Student: The target is a DUF3558 domain-containing protein from Mycobacteriales.

Target sequence: MMDVGGRVSVSAIAAGVMLAGSLAAPGIASADEILPTGPNGVTYIRTESGRTLCGIEGDAVNCTVQFVNPPVASSGDIANSVTLNQNGSLTYLAADLGVIDPPHTVRYDQTYIANGWAVEAFEDGTRFTNNRTNEGFWVSVTDVNALGQM

Starting nanobody: EVQLVESGGGLVQPGGSLTLSCAASGFTFSDYQMAWYRQAPGKKRELVAGISSMGYTLLMDSVKGRFTISRDNAKNSVYLQMNSLRAEDTAVYYCATSKSFFNLFTEDGGDLWGQGTLVTVSS

Predicted structure:
């Protein structure tokens, strides 16, 4: 069995079903997928639930989150977003940061690379790790945590 | 020499308007994100507005609908148009730049700062 997981393979096939890539191997990633960066230097992602939407730069990630119990931003307002700094710090904001390019949906239990960050999506949250500094973060609708160097 | 120089501050009555300018020199202005911060007496410095190198803008909720940020790359300048001014807008306003747009949202996000220009909103 060269194929796994109850789906079917796909590449170049001369005469038959095997040409069909309907087995979708290229569309089913179990390894790190590198996400493209938009023209403004930012990669936008969303979680499967749609409750977390992030822009990713080399030095920072900003996530707009539908917080269950929103924290208070440094301004004193109720936060709707958080910025994760490559140096391991985080800051809550009450701001509309906008999404300039269509976001990529990150699938649960897969790892993505975007602008030098590793992004690991799970049903209960998303982990961000800066690959240069090794600083890690957990982002979810219930909590956001700086994890320290990973 | 790398510089940011703010101008346009002054005394204005509530409901009035001002335009702040920030002139940049000594770096490739069109490649940088620009922001306005302000600091009221006894308070932390806070972000007011940002504009990316590509012209995308951000305004903090406290000023949305009243303030506008813009840039003119030919003049190496960024502007803050402030309308419907309130007493709580009284502060020293600083121009700042960063290579990271999102890091402009921290208190110390700017890589380079101007000296500031005072805006006083008072009857």
């Amino acid at each position: 069995m060269m194929d796994v997981g109850g789906r079917v393979s796909v590449s170049a096939i001369a005469a038959g079903v095997m040409l069909a890539g309907s087995l979708a191997a290229p569309g089913i990633a179990s390894a790190d997928e590198i996400l493209p960066t938009g023209p403004n230097g930012v990669t936008y992602i969303r979680t499967e639930s749609g409750r977390t939407l992030c822009g990713i730069e080399g030095d920072a990630v900003n996530c707009t989150v539908q917080f269950v119990n929103p924290p208070v931003a440094s301004s004193g307002d109720i936060a709707n977003s958080v910025t994760l700094n490559q140096n391991g710090s985080l800051t809550y904001l009450a701001a509309d940061l906008g999404v300039i390019d269509p976001p990529h949906t990150v699938r649960y239990d897969q790892t993505y690379i975007a602008n030098g960050w590793a992004v690991e999506a799970f049903e209960d949250g998303t982990r961000f790790t800066n690959n240069r500094t090794n600083e890690g973060f957990w982002v979810s609708v219930t909590d956001v945590n700086a994890l320290g160097q990973m | 020499e790398v510089q940011l120089v703010e101008s346009g501050g002054g005394l204005v009555q509530p409901g009035g308007s001002l335009t702040l300018s920030c002139a940049a020199s000594g770096f490739t202005f069109s490649d940088y994100q620009m922001a306005w911060y302000r600091q009221a007496p006894g308070k932390k410095r806070e972000l007011v507005a940002g504009i990316s190198s590509m012209g995308y803008t951000l305004l903090m909720d406290s000023v949305k609908g009243r303030f506008t940020i813009s840039r003119d790359n030919a003049k190496n300048s960024v502007y803050l148009q402030m309308n419907s001014l309130r007493a709580e807008d009284t502060a020293v306003y600083y121009c700042a730049t960063s290579k990271s747009f999102f890091n402009l949202f921290t208190e110390d996000g700017g890589d380079l700062w101007g000296q500031g220009t005072l805006v006083t909103v008072s009857s």

Every structure and outcome here is computed from models of the two proteins together, not measured.

The first design changes Y to D at position 56 in the binder's CDR2, and F to P at position 101 in CDR3. The tyrosine rests against target I100, and the phenylalanine's backbone hydrogen-bonds to target E57. What happens?

Tutor: Predicted affinity decreases sharply, with no reliable pose, so the start remains the working design. Proline constrains the backbone and lacks an amide hydrogen, while aspartate puts a charge beside a nonpolar residue. Either could be responsible.

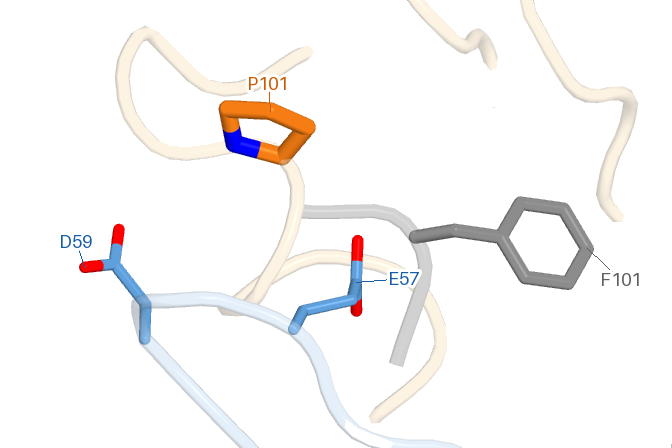
F to P at position 101, overlaid on the earlier pose, with the old side chain gray, the new one orange, and target E57 and D59 blue. Only one of the repeated predictions is pictured each time, with dashes for its possible hydrogen bonds; a bond that most other predictions lack is treated as absent in the text.

Student: What about S to Q at position 100, F to V at position 101 and F to Y at position 102? All three original residues hydrogen-bond to target E57, and binder F102 also nestles among target V42, G55, E57, A60, N62 and L97.

Tutor: This design scores far below the working design and cannot be placed confidently. The closely surrounded ring may have no room for a hydroxyl, though that edit is not isolated.

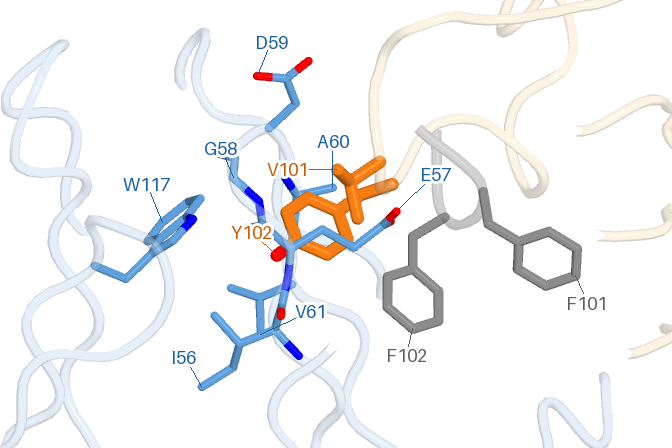
F to Y at position 102 and F to V at position 101, overlaid on the earlier pose near target E57, A60 and V61.

Student: Further along CDR3, binder N103 hydrogen-bonds to target N85, and binder F105 lies against target L93 and L97. How do N to Y at position 103 and F to V at position 105 fare?

Tutor: Computed binding goes down steeply, leaving the contacts uncertain. Tyrosine may be too bulky for the polar site, and valine too short to span the leucines.

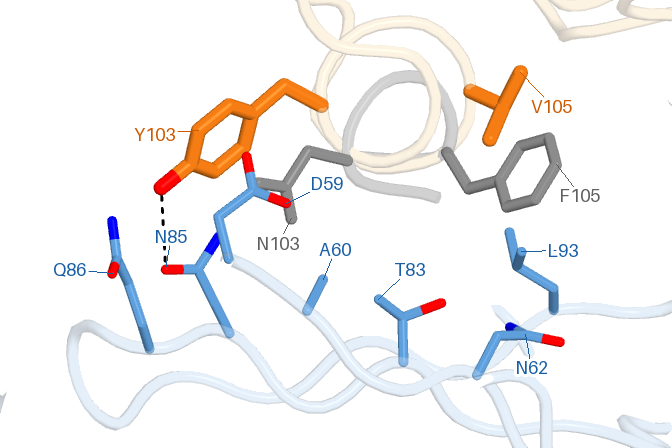
N to Y at position 103 and F to V at position 105, near target N62, N85 and L93.

Student: Take L to W at position 58, in CDR2, with S to Q at position 100. The leucine touches target L97, and the serine bonds to target E57.

Tutor: The predicted effect is strongly negative, and no dependable pose emerges. Both edits enlarge a contacting side chain, so crowding is plausible.

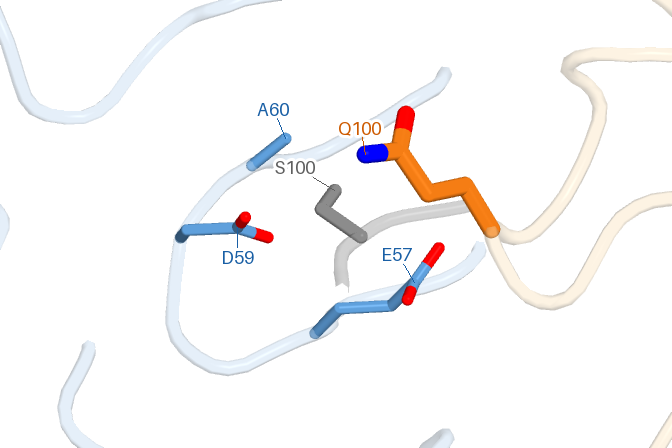
S to Q at position 100, beside target E57, D59 and A60.

Student: And S to N at position 100, N to E at position 103 and F to I at position 105? The old residues meet target E57, N85 and the L93/L97 pair, respectively.

Tutor: Predicted affinity decreases greatly, without a trustworthy arrangement to inspect. Glutamate might be repelled by nearby target D59, but the other edits could also disturb hydrogen bonding and packing.

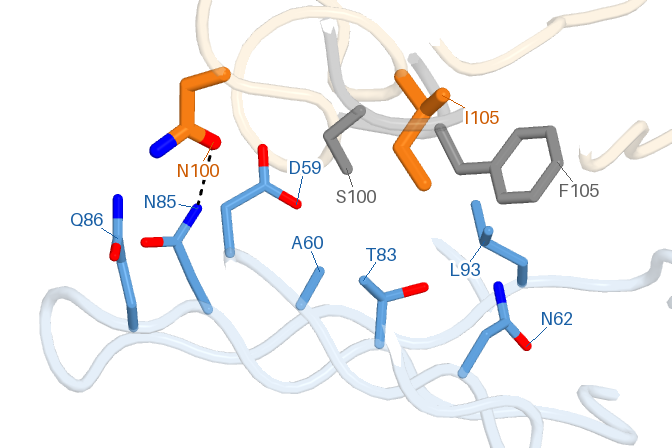
F to I at position 105 and S to N at position 100, with target D59, N62 and L93.

Student: Suppose the edits are F to H at position 101 and F to N at position 102. Both phenylalanines make backbone hydrogen bonds to target E57, and the second fills the site around target V42 and A60.

Tutor: That scores far below the working design, and its placement is unresolved. A small polar amide is probably a poor substitute for the ring at binder position 102.

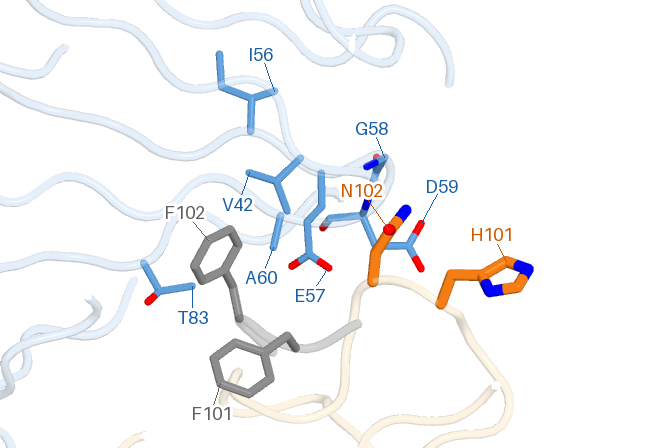
F to N at position 102 and F to H at position 101, overlaid on the earlier pose near target V42, E57 and A60.

Student: Next come M to Y at position 54, Y to M at position 56 and K to R at position 99. In CDR2, the methionine touches target N40 and the tyrosine target I100. The CDR3 lysine has no consistent partner.

Tutor: Computed binding goes up, and this becomes the working design. Binder Y54 reaches both N40 and I100 on the target, binder M56 meets target G98 and I100, and the arginine also lacks a steady contact. Fuller coverage of these target loops may explain the gain, though no edit can be credited alone.

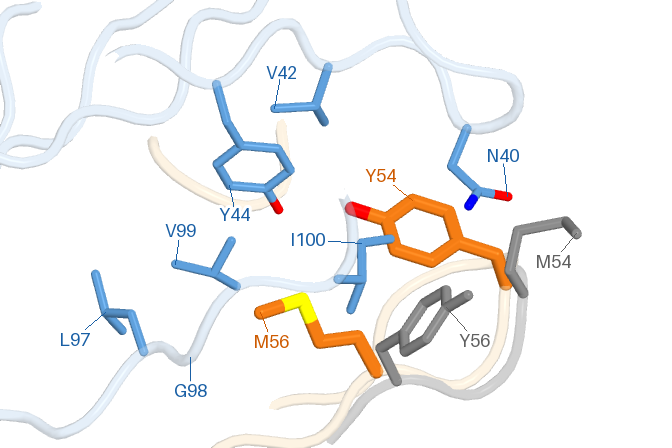
Y to M at position 56 and M to Y at position 54, with target N40, G98 and I100.

Student: From there, what of Y to N at position 54 and S to T at position 100? These replace the ring against target N40 and I100, and the serine bonded to target E57.

Tutor: Predicted affinity is essentially unchanged, so the working design stays. Binder N54 hydrogen-bonds to target N40 and the P39 backbone, while binder T100 touches target E57 and bonds to target D59. Backbone bonds to target G98 and D96 appear, but binder M56 leaves target I100 and binder F105 leaves target L97. The gains and losses may cancel.

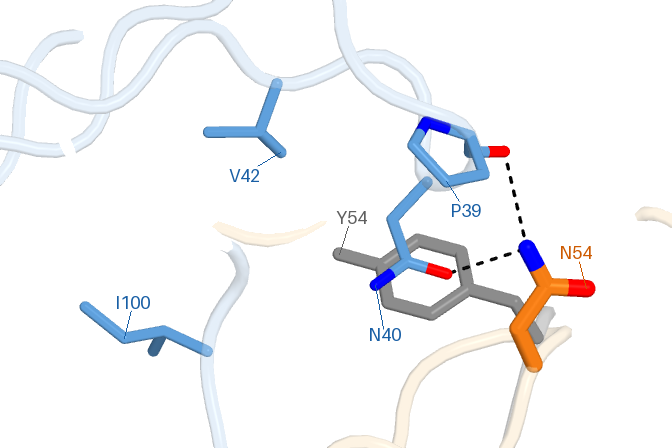
Y to N at position 54, near target P39, N40 and I100.

Student: What if S to T at position 100 comes with F to Y at position 105, where the ring lies on target L93 and L97?

Tutor: The predicted effect is heavily negative, with no credible pose. Since threonine is tolerated in the previous design, suspicion falls on the tyrosine, whose hydroxyl may suit the leucine patch poorly.

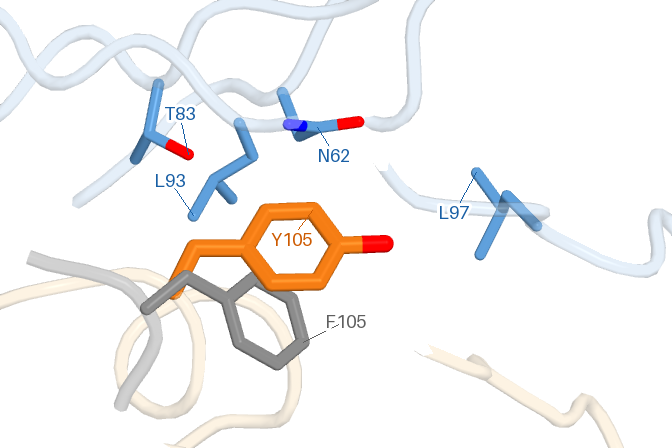
F to Y at position 105, beside target N62, T83, L93 and L97.

Student: Another design pairs F to Y at position 105 with F to W at position 101, whose backbone bonds to target E57. How does it compare?

Tutor: It scores far below the working design. Binder W101 keeps the backbone bond, but binder Y105 holds only L93 of the target's leucine pair. Binder L58 also loses target L97, and binder T106 loses target T83. This again suggests that tyrosine unsettles the patch, although it never appears alone.

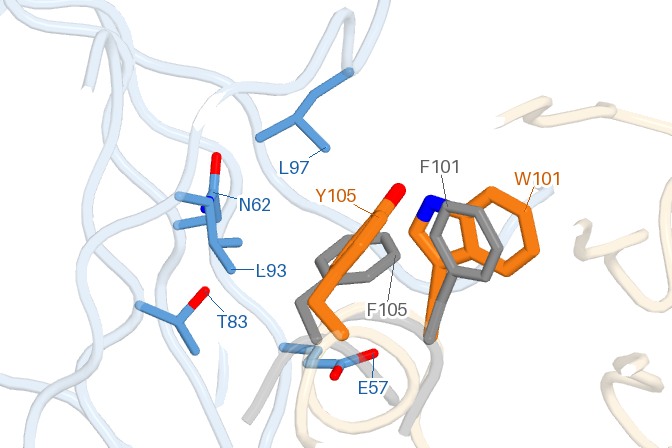
F to Y at position 105 and F to W at position 101, with target E57, L93 and L97.

Student: Consider L to W at position 58 and F to H at position 102. The leucine contacts target L97, and the phenylalanine now sits among target V42, G55, E57, A60, V61 and N62.

Tutor: Computed binding goes down a long way, and the docking is uncertain. Histidine may be too polar for this site despite its ring, and tryptophan may again be too large.

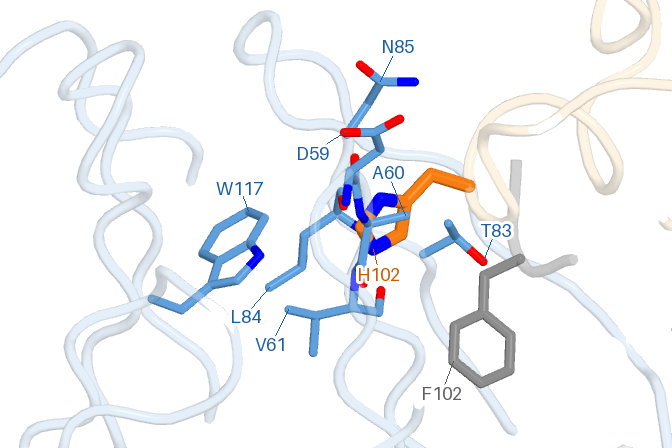
F to H at position 102, overlaid on the earlier pose near target A60, V61 and T83.

Student: How about F to N at position 101 and F to T at position 102, the pair whose backbone bonds to target E57?

Tutor: There is a large decrease in predicted affinity, and no contacts can be assigned reliably. Short, branched threonine probably leaves much of the phenylalanine's space empty.

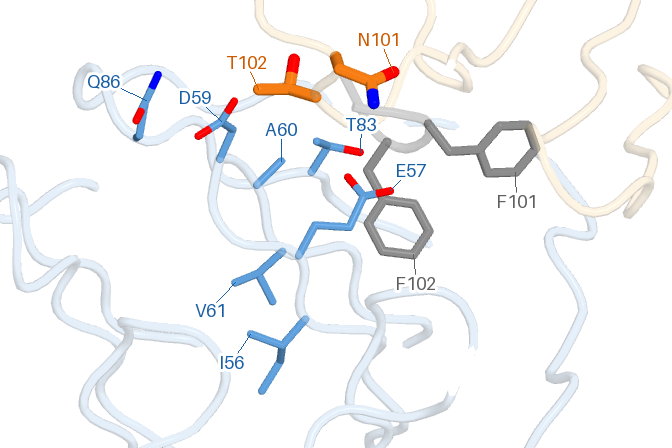
F to T at position 102 and F to N at position 101, overlaid on the earlier pose near target E57, A60 and V61.

Student: Then Y to E at position 54 with F to M at position 102? One ring covers target N40 and I100, and the other occupies the site by target A60 and V61.

Tutor: The predicted effect is strongly negative. Binder M102 keeps most contacts but misses target V61, and binder E54 retains only target N40. Elsewhere, the binder gains backbone bonds to target A94 and D96, while its L58, N103 and T106 lose their partners. Hydrophobicity alone may not replace a flat ring, though the glutamate could share the blame.

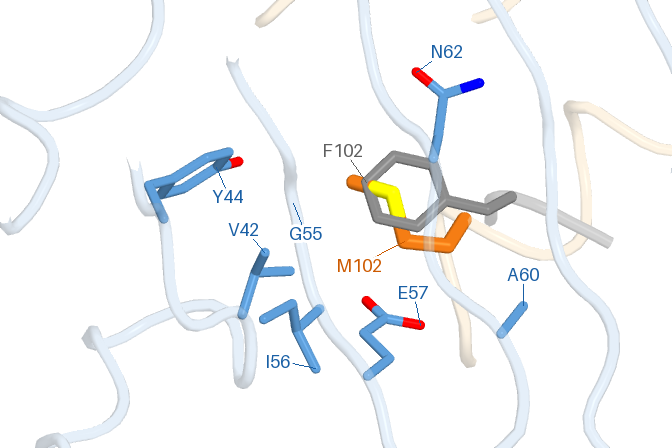
F to M at position 102, among target V42, G55, E57, A60 and N62.

Student: What follows from L to F at position 58 and E to Y at position 107? The leucine leans on target L97, while the CDR3 glutamate only grazes target T91.

Tutor: Computed binding goes down. Binder F58 still meets target L97, binder Y107 brushes target S74 and S75, and binder Y54 gains a bond to the target's P39 backbone. These contacts do not explain the decline.

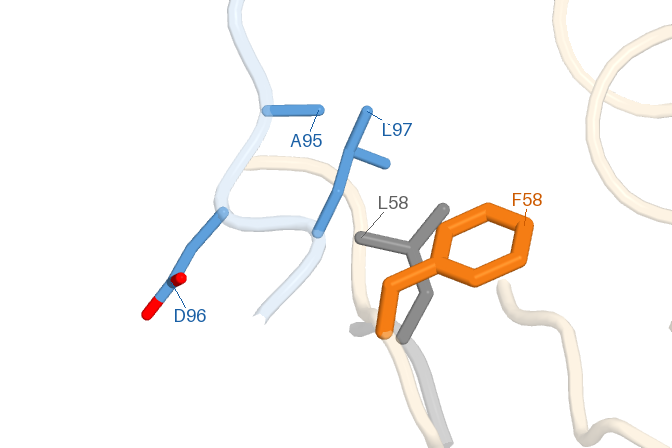
L to F at position 58, beside target A95, D96 and L97.

Student: And R to K at position 99 with E to D at position 107? The arginine has no lasting contact, and the glutamate just skims target T91.

Tutor: Predicted affinity increases, making this the working design. The edited positions remain as loosely involved as before. However, binder framework residue D61 gains packing and a backbone hydrogen bond with target A94, and binder K64 settles against target D96. The benefit may therefore be indirect.

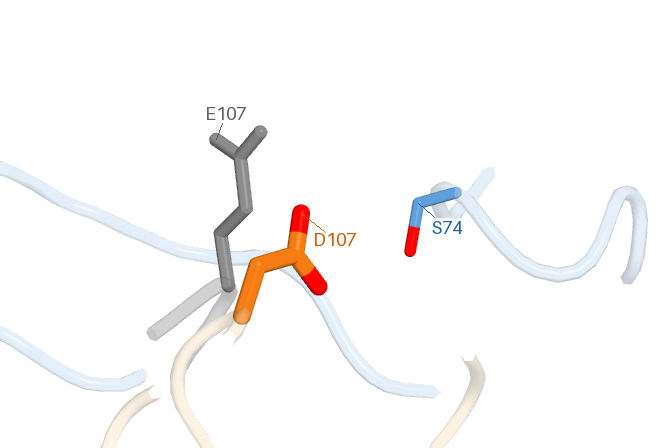
E to D at position 107, with target S74.

Student: Now take Y to L at position 54, S to N at position 100 and D to E at position 107. The tyrosine touches target N40 and I100, the serine bonds to target E57, and the aspartate grazes target T91.

Tutor: This scores far below the working design and has no convincing pose. Asparagine at binder position 100 features in an earlier steep drop too, so it may fit poorly beside target E57, though other edits accompany it each time.

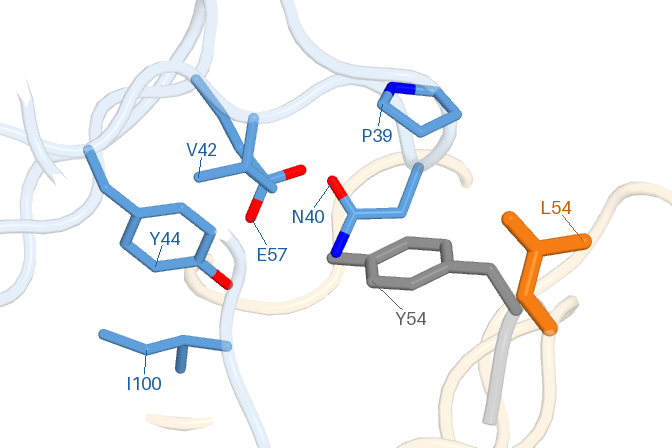
Y to L at position 54, near target N40, V42 and I100.

Student: What about Y to K at position 54, L to Y at position 59 and D to V at position 107? The tyrosine and aspartate have those same contacts, and the CDR2 leucine bonds backbone to backbone with target D96.

Tutor: Computed binding goes down sharply. Binder Y59 keeps the backbone bond and binder V107 brushes target S74, but binder K54 touches target N40 without reaching I100. Binder F102 also loses target V61. Those losses may outweigh new contacts with target A95 and T91.

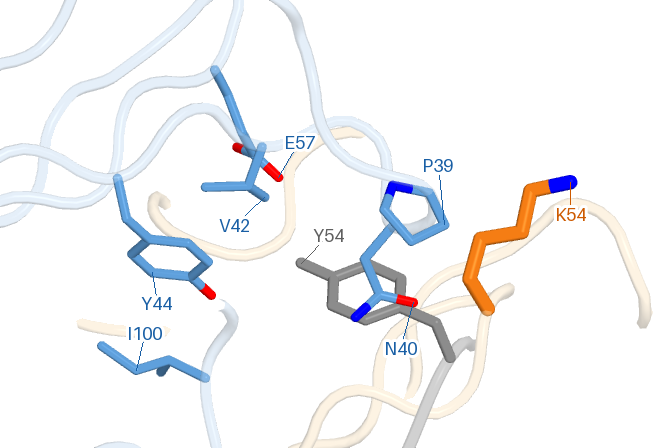
Y to K at position 54, near target P39, N40 and I100.

Student: How does T to S at position 106 do alongside D to E at position 107? In CDR3, the threonine rests on target T83, and the aspartate lightly touches target T91.

Tutor: The predicted effect is positive, and both edits enter the working design. Binder S106 only skims target N85 and T91, and binder E107 has no stable partner. Binder N103 trades its bond to target N85 for bonds to target D59 and the Q86 backbone. Removing threonine's methyl may let the loop resettle, but that edit is not isolated.

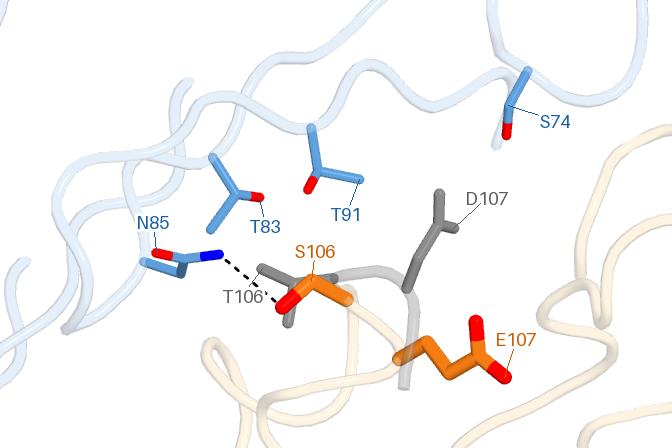
T to S at position 106 and D to E at position 107, with target S74, T83, N85 and T91.

Student: Which design is best overall?

Tutor: That one, which scores far above the start and has a confidently modeled interface. Its net edits are M to Y at position 54, Y to M at position 56 and T to S at position 106.

Final sequence: EVQLVESGGGLVQPGGSLTLSCAASGFTFSDYQMAWYRQAPGKKRELVAGISSYGMTLLMDSVKGRFTISRDNAKNSVYLQMNSLRAEDTAVYYCATSKSFFNLFSEDGGDLWGQGTLVTVSS

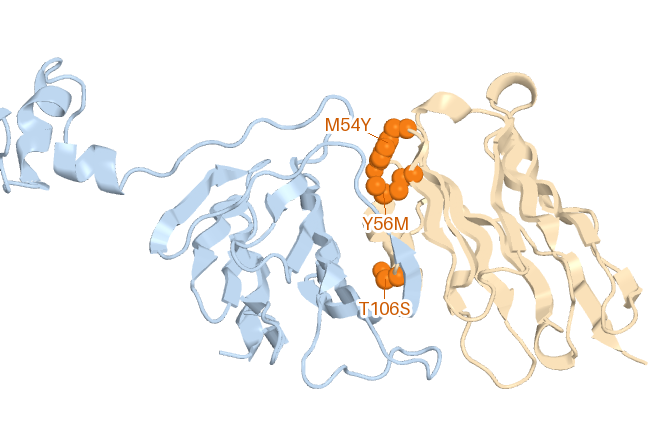
The whole final complex, with the target pale blue, the binder pale orange, and side chains that differ from the start as orange spheres.

Student: So what does this target want from a binder?

Tutor: In CDR3, the predictions favor phenylalanine at position 102, among target V42, G55, A60 and N62, and at position 105, over target L93 and L97. Around these rings, they favor compact polar residues: binder S100 bonding to target E57, and binder N103 to target D59 and Q86. The binder's backbone at positions 101 and 102 also holds target E57.

In CDR2, they favor tyrosine at position 54 against target N40 and I100, with nonpolar methionine at 56 and leucine at 58 around target L97. The framework contributes a backbone bond from binder D61 to target A94, and a salt bridge from binder K64 to target D96.

The predictions disfavor designs that replace binder F101, F102, N103 or F105, or that put an amide at position 100, an aromatic at 58 or a charge at 54. Because the edits always come in groups, each individual preference remains an inference.